An isoleucine on a surface helix, flanked by glutamines and a few acidic side chains, marked the site in this design problem. The target was a putative acetyltransferase of the GNAT family from Cellvibrio, or possibly one domain of that protein, and the binder was a 64-residue minibinder. All structures and all gains or losses in binding were computed, and none was checked by experiment.

Target sequence: MISLEHAQLRLMTPADLIAVIQIQAEAYVDEMLESQEVIAARLANVADTSWVVECAGQVCAYLVAYLSQANSVTPWGSEFAHKPDADTFYLHDLAVSHRAKGLRMGPWLIAGVFDQMRERGLRRAALVSVQDSQGFWSKLGFRVVDQLAPEQVRHLQTYTGPAVYMQCDL

Starting binder: QRPSFEEQVEQLIEFLIKAIARLARSGMSPEEKEERLPKILEADLKIYEALKEADEERKAAEQQ

In silico complex, binder last:
Amino acid sequence: MISLEHAQLRLMTPADLIAVIQIQAEAYVDEMLESQEVIAARLANVADTSWVVECAGQVCAYLVAYLSQANSVTPWGSEFAHKPDADTFYLHDLAVSHRAKGLRMGPWLIAGVFDQMRERGLRRAALVSVQDSQGFWSKLGFRVVDQLAPEQVRHLQTYTGPAVYMQCDL
Amino acid sequence: QRPSFEEQVEQLIEFLIKAIARLARSGMSPEEKEERLPKILEADLKIYEALKEADEERKAAEQQ
């Protein structure tokens, strides 16, 4: 039985990628899916900001993120790495398995990761909200930033459907 | 309930078959396919090696 009492937040390893691929397919429409070689390359680059939530030996959620600069949008599908002199914790991809639906595991995971990022001295987080997720992120303190440089607007436009860039203070 | 190593390998094989089929049917040029195939295979091999290592560590811990 999956419950938050037995949930463990830990760093992602390559052994977790089977579960990550499956959870991504549950959470996103086909146009938003990333190929397994992209997912593996990203883990190799940013393992220290990639997490899973494990419940009773099963991976039930994940977060892939990296360190970036404010107002910088990574185009959809591109590889990424931590940017030099980063001041912003950028959340690229968060998903929770349908098996853990209704447990508020997303907010729980985010709270744990934010604590770690504050301890590292980061004071800002950012993301691109897709698939009607703006309300979820707003409840966590994120606000829309709509004054982006033209190049960043073009990067934002690579995302499927309506997408907005959001930031919050940590 | 942790999936068994055998179940994980079966899942990995299914993902590999799907990835190769997508590549074969794609409209990519022969040169693009040649570039991508090794990346797909390398990713699968790394995942397999990680699954195998995790399984061996689990078995070693159980014998202690």
């Amino acid at each position: 039985m999956i419950s938050l009492e037995h949930a463990q937040l830990r760093l992602m390893t390559p052994a977790d990628l089977i579960a990550v691929i499956q959870i991504q397919a549950e959470a996103y429409v086909d146009e938003m899916l990333e190929s397994q070689e992209v997912i593996a390359a990203r883990l190799a680059n940013v393992a220290d900001t990639s997490w899973v939530v494990e419940c009773a030996g099963q991976v039930c959620a994940y977060l892939v993120a990296y360190l970036s600069q404010a107002n910088s949008v990574t185009p959809w599908g591109s590889e990424f790495a931590h940017k030099p002199d980063a001041d912003t914790f950028y959340l690229h991809d968060l998903a929770v398995s349908h098996r853990a639906k209704g447990l508020r595991m997303g907010p729980w995971l985010i709270a744990g990761v934010f604590d770690q990022m504050r301890e590292r001295g980061l004071r800002r987080a950012a993301l691109v909200s897709v698939q009607d997720s703006q309300g979820f992120w707003s409840k966590l303190g994120f606000r829309v930033v709509d004054q982006l440089a033209p190049e960043q607007v073009r990067h934002l436009q690579t995302y499927t459907g309506p997408a907005v860039y959001m930031q919050c203070d940590l | 309930q942790r999936p068994s190593f055998e179940e994980q390998v079966e899942q990995l094989i299914e993902f590999l078959i799907k990835a190769i089929a997508r590549l074969a049917r794609s409209g990519m040029s022969p040169e693009e396919k040649e570039e991508r195939l090794p990346k797909i295979l390398e990713a699968d091999l790394k995942i397999y090696e990680a699954l195998k290592e995790a399984d061996e560590e689990r078995k070693a811990a159980e014998q202690q």

In the starting model, Gln11, Leu12 and Phe15 of the binder's first helix gathered around that isoleucine, target Ile18. From the second helix, Ile47 lay against target Leu17 and Ile18, while Ala50 and Leu51 covered the patch formed by target Pro14 and Ala15. Polar links ran from binder Arg36 to target Glu37, from binder Asp44 to target Gln36, and from the backbone of binder Gln1 to target Gln58. Each trial made one mutation in the parent sequence, meaning the best design up to that point.

The first trial, P30D, came out ahead in the prediction. Position 30, in the binder's second helix, made no lasting contact with the target as either proline or aspartate, although binder Ile47 gained a contact with target Gln36. Aspartate near the start of a helix can interact favorably with the helix dipole, so the benefit may have arisen within the binder; the contacts alone did not account for it. Asp30 was carried forward.

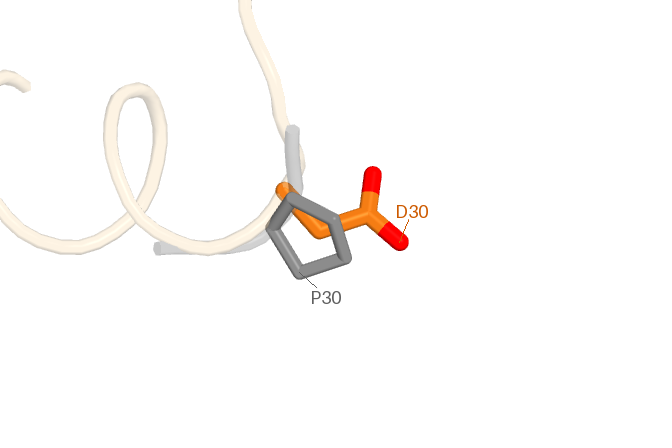
P30D, with the old binder laid onto the new pose and no target residue near enough to draw; close-ups show the old side chain in gray, the new one in orange and target residues in blue. Here and below, any dashes link polar atoms that lie close in one sampled model; some don't hold up in repeat predictions, and the text doesn't count them.

With Q8Y, predicted binding was greatly reduced. Gln8 in the first helix had only grazed target Ile18, whereas tyrosine rested against it. An aromatic ring on an aliphatic side chain is usually a reasonable pairing, and the contacts left the loss unexplained. The parent was kept, despite the mutant's closer contact.

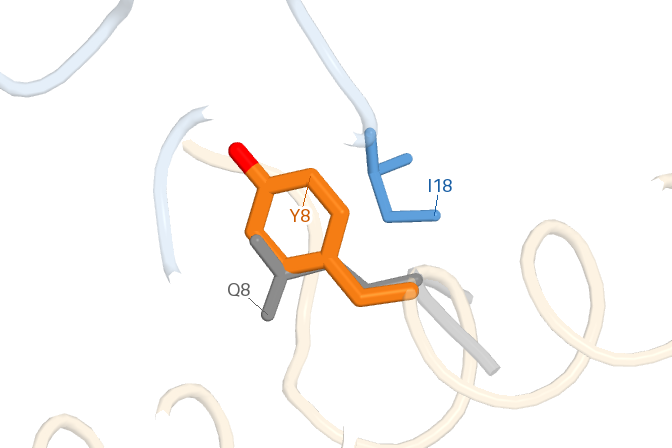
Q8Y shown with target Ile18.

The mutation A19L ranked far lower. Ala19, also in the first helix, had been in marginal contact with target Gln36. The leucine variant could not be placed reliably on the target, so its contacts were uncertain. A plausible reading was that the position had room for a methyl group but not for a larger, branched side chain. Alanine was retained.

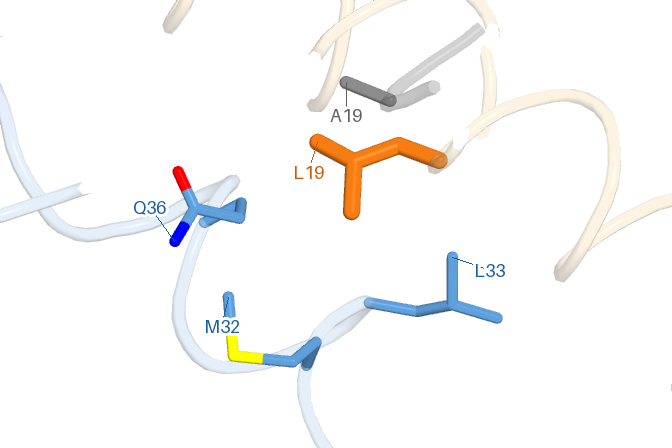
A19L shown with target Met32, Leu33 and Gln36.

R36H fell behind the parent in the prediction. Arg36 in the second helix had formed a salt bridge with target Glu37; histidine made a hydrogen bond to the same glutamate, and binder Ala43 lost its contact there. Histidine is shorter than arginine and mostly uncharged at neutral pH, which probably made it a poorer partner for the carboxylate. Arginine stayed.

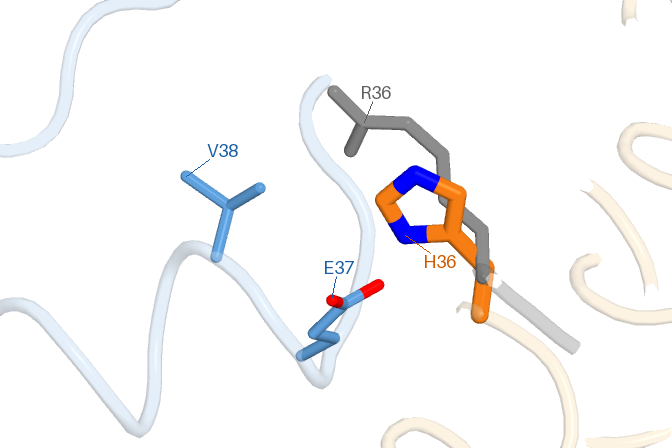
R36H shown with target Glu37 and Val38.

Next came A50G, which ranked lower. The methyl group of Ala50 had fitted against target Pro14 and Ala15, and glycine scarcely reached them. Binder Ile47 and Leu51 picked up contacts with target Ile18, but Phe15, Ala43 and Ile47 lost their links to target Gln36. Removing the methyl group thus seemed to shift the wider interface, and glycine may also have loosened the second helix. The mutation was discarded.

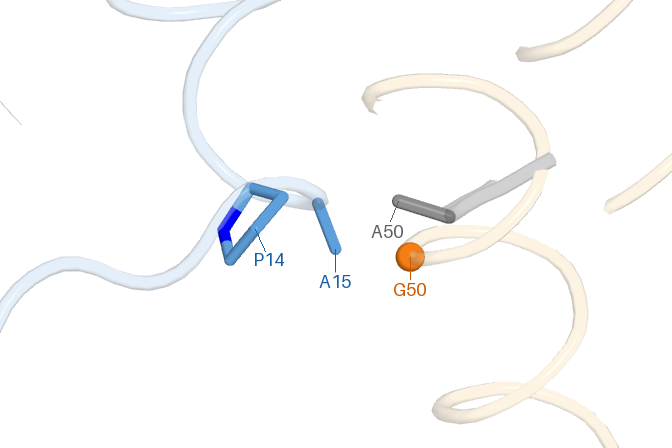
A50G shown with target Pro14 and Ala15.

Predicted binding was reduced by Q11H. Gln11 in the first helix had lain against target Ile18, while histidine only brushed Ile18 and Gln22. A new salt bridge between binder Arg2 and target Glu54 did not make up the difference, nor did a contact between binder Ile47 and target Ile18. The flexible glutamine presumably followed this surface better than a rigid ring could, and it remained in the parent.

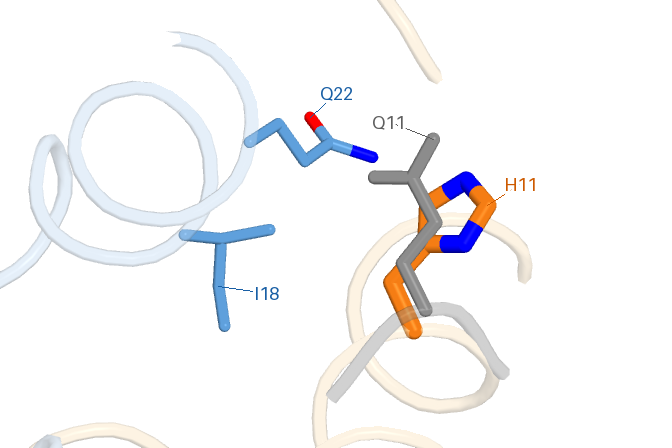
Q11H shown with target Ile18 and Gln22.

A43I came out far behind in the prediction. Ala43 in the second helix had sat against target Gln36 and Glu37, but the isoleucine variant gave no trustworthy model of the complex. Isoleucine branches at its β-carbon, placing bulk right beside the backbone, and it may have prevented the helices from approaching closely. Position 43 remained alanine.

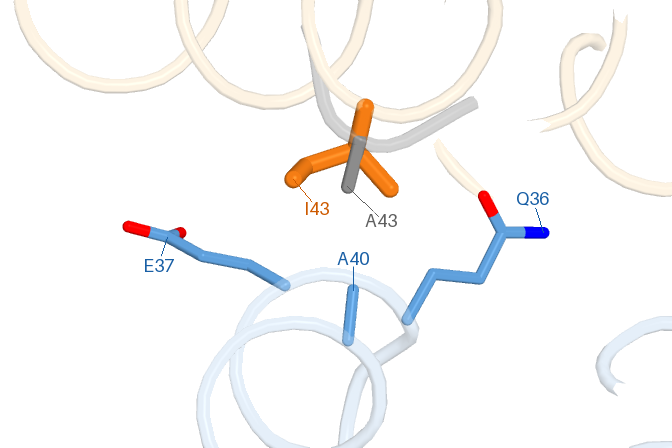
A43I shown with target Gln36, Glu37 and Ala40.

F15L left predicted binding essentially unchanged. Phe15 had touched target Ile18, Ile21 and Gln22, and its backbone had made a hydrogen bond to target Gln36. Leucine preserved all of this except the Gln22 contact. Elsewhere, binder Leu51 gained target Ile18 and binder Ile47 lost target Gln36. The aromatic ring appeared dispensable, since an aliphatic chain covered the same isoleucines, but without a gain the parent was kept.

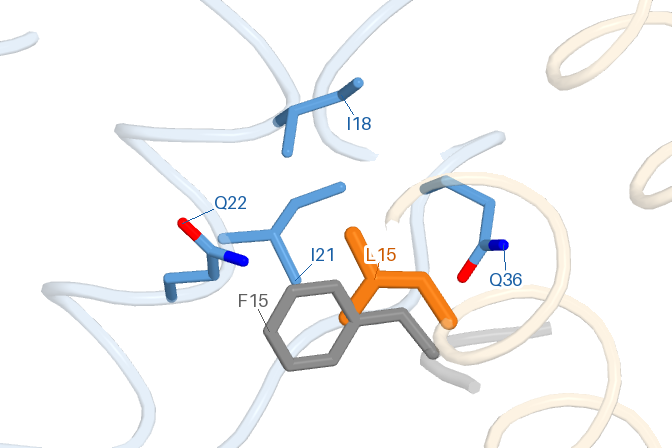
F15L shown with target Ile18, Ile21, Gln22 and Gln36.

The ninth trial, K46Y, ranked higher. Lys46 in the second helix had made no persistent contact with the target. Tyrosine reached target Pro14 and Ala40, and binder Leu51 came into contact with target Ile18. Aromatic rings stack well against proline, so the gain probably came from covering nonpolar surface that the lysine had left unused. Tyr46 joined Asp30 in the parent sequence.

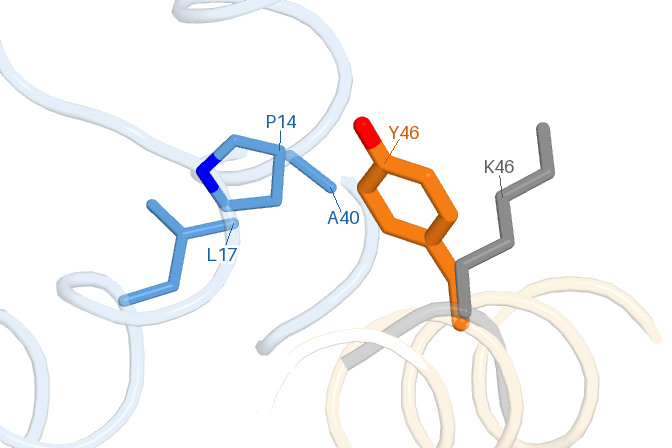
K46Y shown with target Pro14, Leu17 and Ala40.

For D44Y, predicted binding was reduced. Asp44 in the second helix had been hydrogen-bonded to target Gln36, whereas tyrosine found no stable partner. Binder Tyr46 gained a contact with target Leu17, evidently too little to compensate. The short carboxylate seemed well placed to accept a hydrogen bond from the glutamine amide, and aspartate was retained.

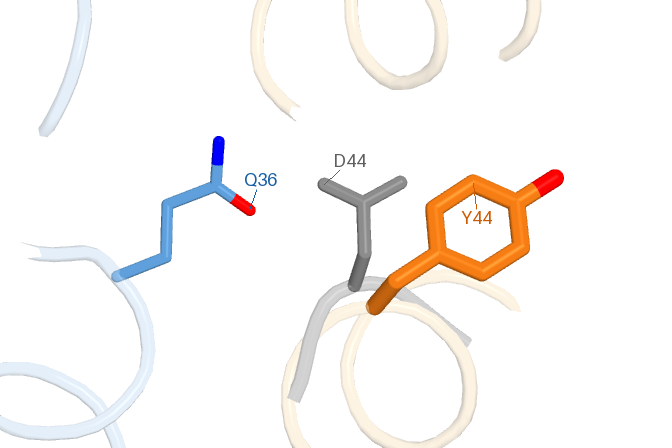
D44Y shown with target Gln36.

F15Q came out ahead in the prediction. Glutamine still lay against target Ile18 and Ile21, although the contact with Gln22 and the backbone hydrogen bond to Gln36 were gone. New contacts appeared between binder Arg2 and target Gly57, binder Gln11 and target Gln22, and binder Ile40 and target Ser35. Because leucine had merely matched phenylalanine in an earlier parent, smaller size alone was an unlikely explanation. Glutamine may have covered the isoleucines with its methylene groups while its amide suited the polar surroundings and let neighboring residues settle. Gln15 was carried forward.

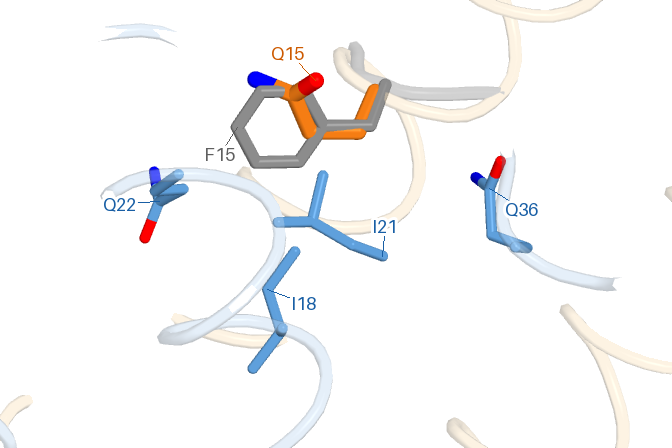
F15Q shown with target Ile18, Ile21, Gln22 and Gln36.

R25F ranked lower than this new parent. Arg25 in the first helix had formed a salt bridge with Asp30 of the target, and phenylalanine made no sustained contact in its place. Binder Ile40 also slipped away from target Ser35. The likely cost was the loss of a positive partner for an acidic side chain, a role that a nonpolar ring could not fill. Arginine was kept.

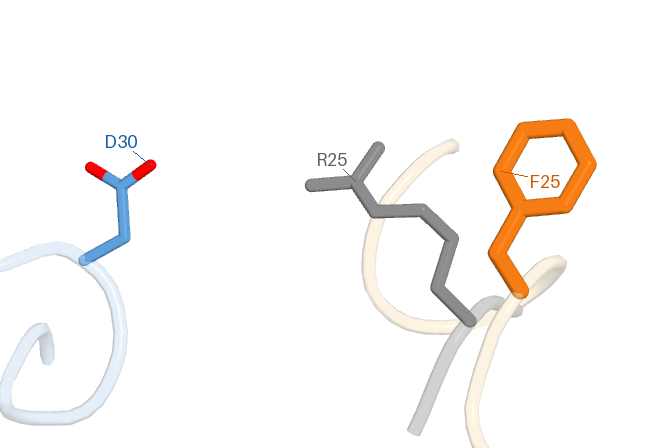
R25F shown with target Asp30.

A50G was then tried in the current parent, and predicted binding was sharply reduced. Glycine again made only glancing contact with target Pro14 and Ala15. Binder Gln15 gained a hydrogen bond to the backbone of target Ile18, and binder Tyr46 and Ile47 gained contacts with target Leu17 and Ile18, respectively. However, binder Gln11 lost target Gln22, binder Arg22 lost target Leu33, and binder Arg25 lost its salt bridge. Losses in both backgrounds suggested that the methyl group helped to seat the whole binder. Ala50 stayed.

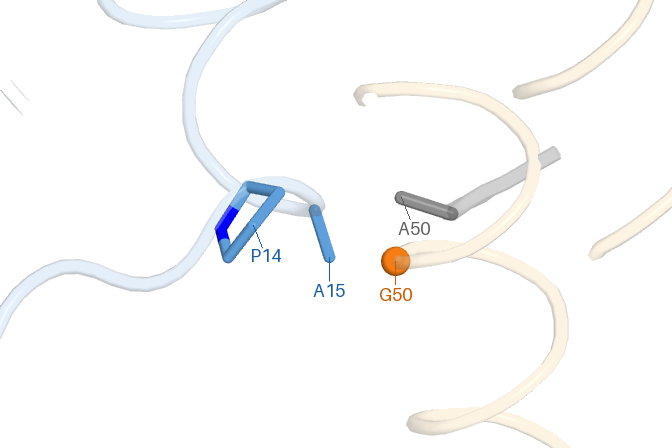
A50G in the later parent, shown with target Pro14 and Ala15.

Q1T ranked about level with the parent. Gln1, in the binder's N-terminal loop, had made hydrogen bonds to target Gln58 through both its backbone and its side chain. Threonine kept only the backbone bond, which suggested that the side-chain bond contributed little. The mutation was not adopted.

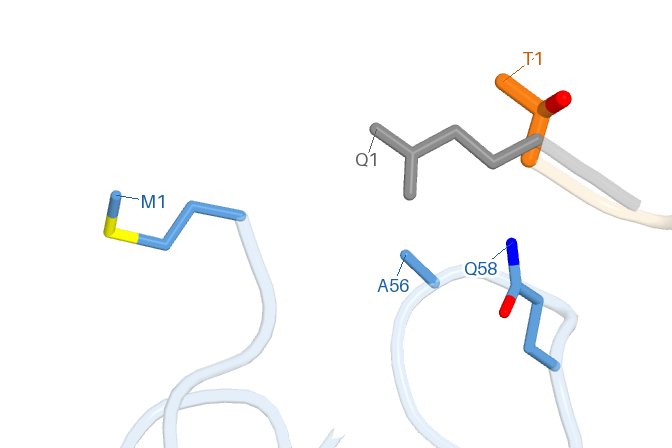
Q1T shown with target Met1, Ala56 and Gln58.

I40K put the design well behind in the prediction, a large loss. Ile40 in the second helix had rested on target Ser35. Lysine instead formed a salt bridge with target Glu37, while binder Arg36 lost its own bridge to that residue. The links from binder Arg22 to target Leu33 and from binder Arg25 to target Asp30 also disappeared. The lysine apparently competed for a glutamate that already had a partner and disturbed this end of the interface. Isoleucine was retained.

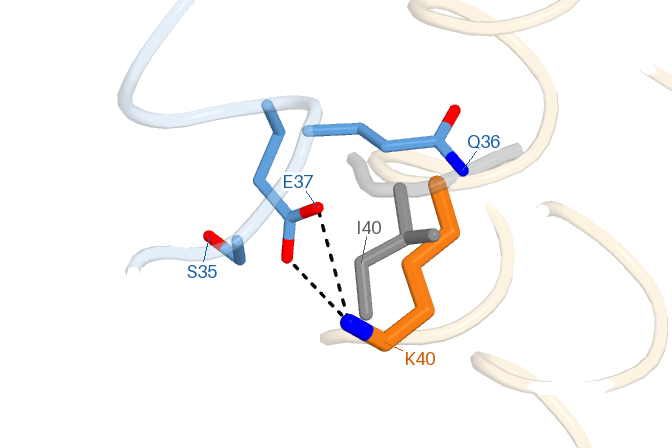
I40K shown with target Ser35, Gln36 and Glu37.

With Q1S, predicted binding was about the same. Serine, like threonine, kept the backbone hydrogen bond to target Gln58 and lacked the side-chain one; binder Ile40 also lost touch with target Ser35. The result supported the view that this terminal position tolerated different polar side chains. The parent was unchanged.

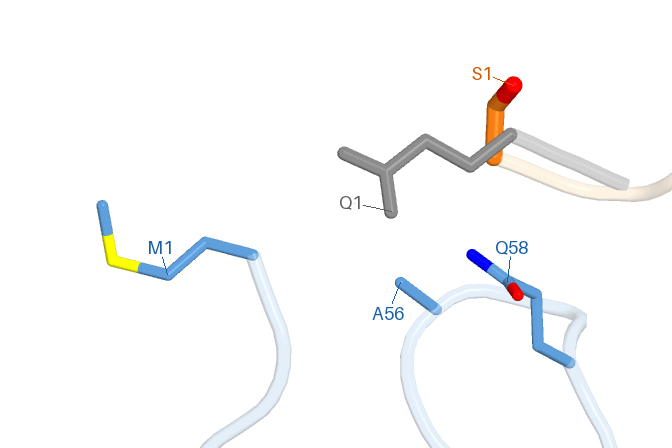
Q1S shown with target Met1, Ala56 and Gln58.

The best design overall carried P30D, K46Y and F15Q. It ranked far higher than the starting binder in predicted binding, and its interface was modelled with confidence.

Final binder: QRPSFEEQVEQLIEQLIKAIARLARSGMSDEEKEERLPKILEADLYIYEALKEADEERKAAEQQ

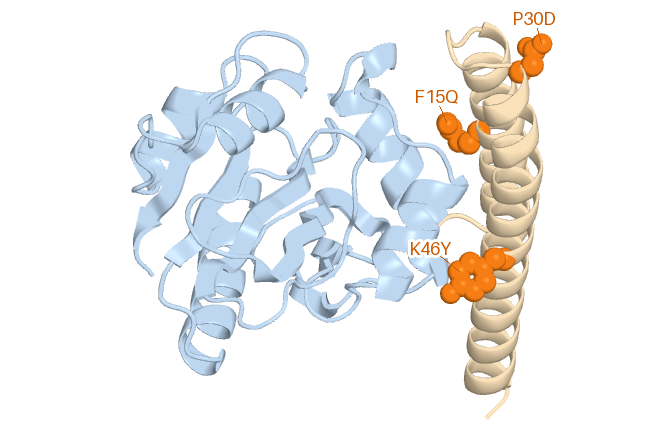
The final complex, with the target in pale blue, the binder in pale orange and the side chains that differ from the start as orange spheres.

Taken together, the predictions favored a binder that covered the target's nonpolar patch without crowding it. Binder Gln11, Leu12, Gln15 and Leu51 surrounded target Ile18, and Ile47 lay on target Leu17, with flexible glutamine preferred over the rings tried at positions 11 and 15. Target Pro14 was best served by tyrosine at binder position 46 and alanine at 50, and alanine was also favored at 19 and 43, beside target Gln36. Around this patch, the predictions favored arginines at binder positions 25 and 36 for target Asp30 and Glu37, aspartate at 44 for target Gln36, and isoleucine at 40 against target Ser35. Aspartate was preferred to proline at binder position 30, away from the interface, while position 1 was permissive. The changes to avoid, by the same predictions, were added bulk at 8, 19 or 43, glycine at 50, rings in place of the charged residues at 25, 36 or 44, and a lysine at 40 competing for target Glu37.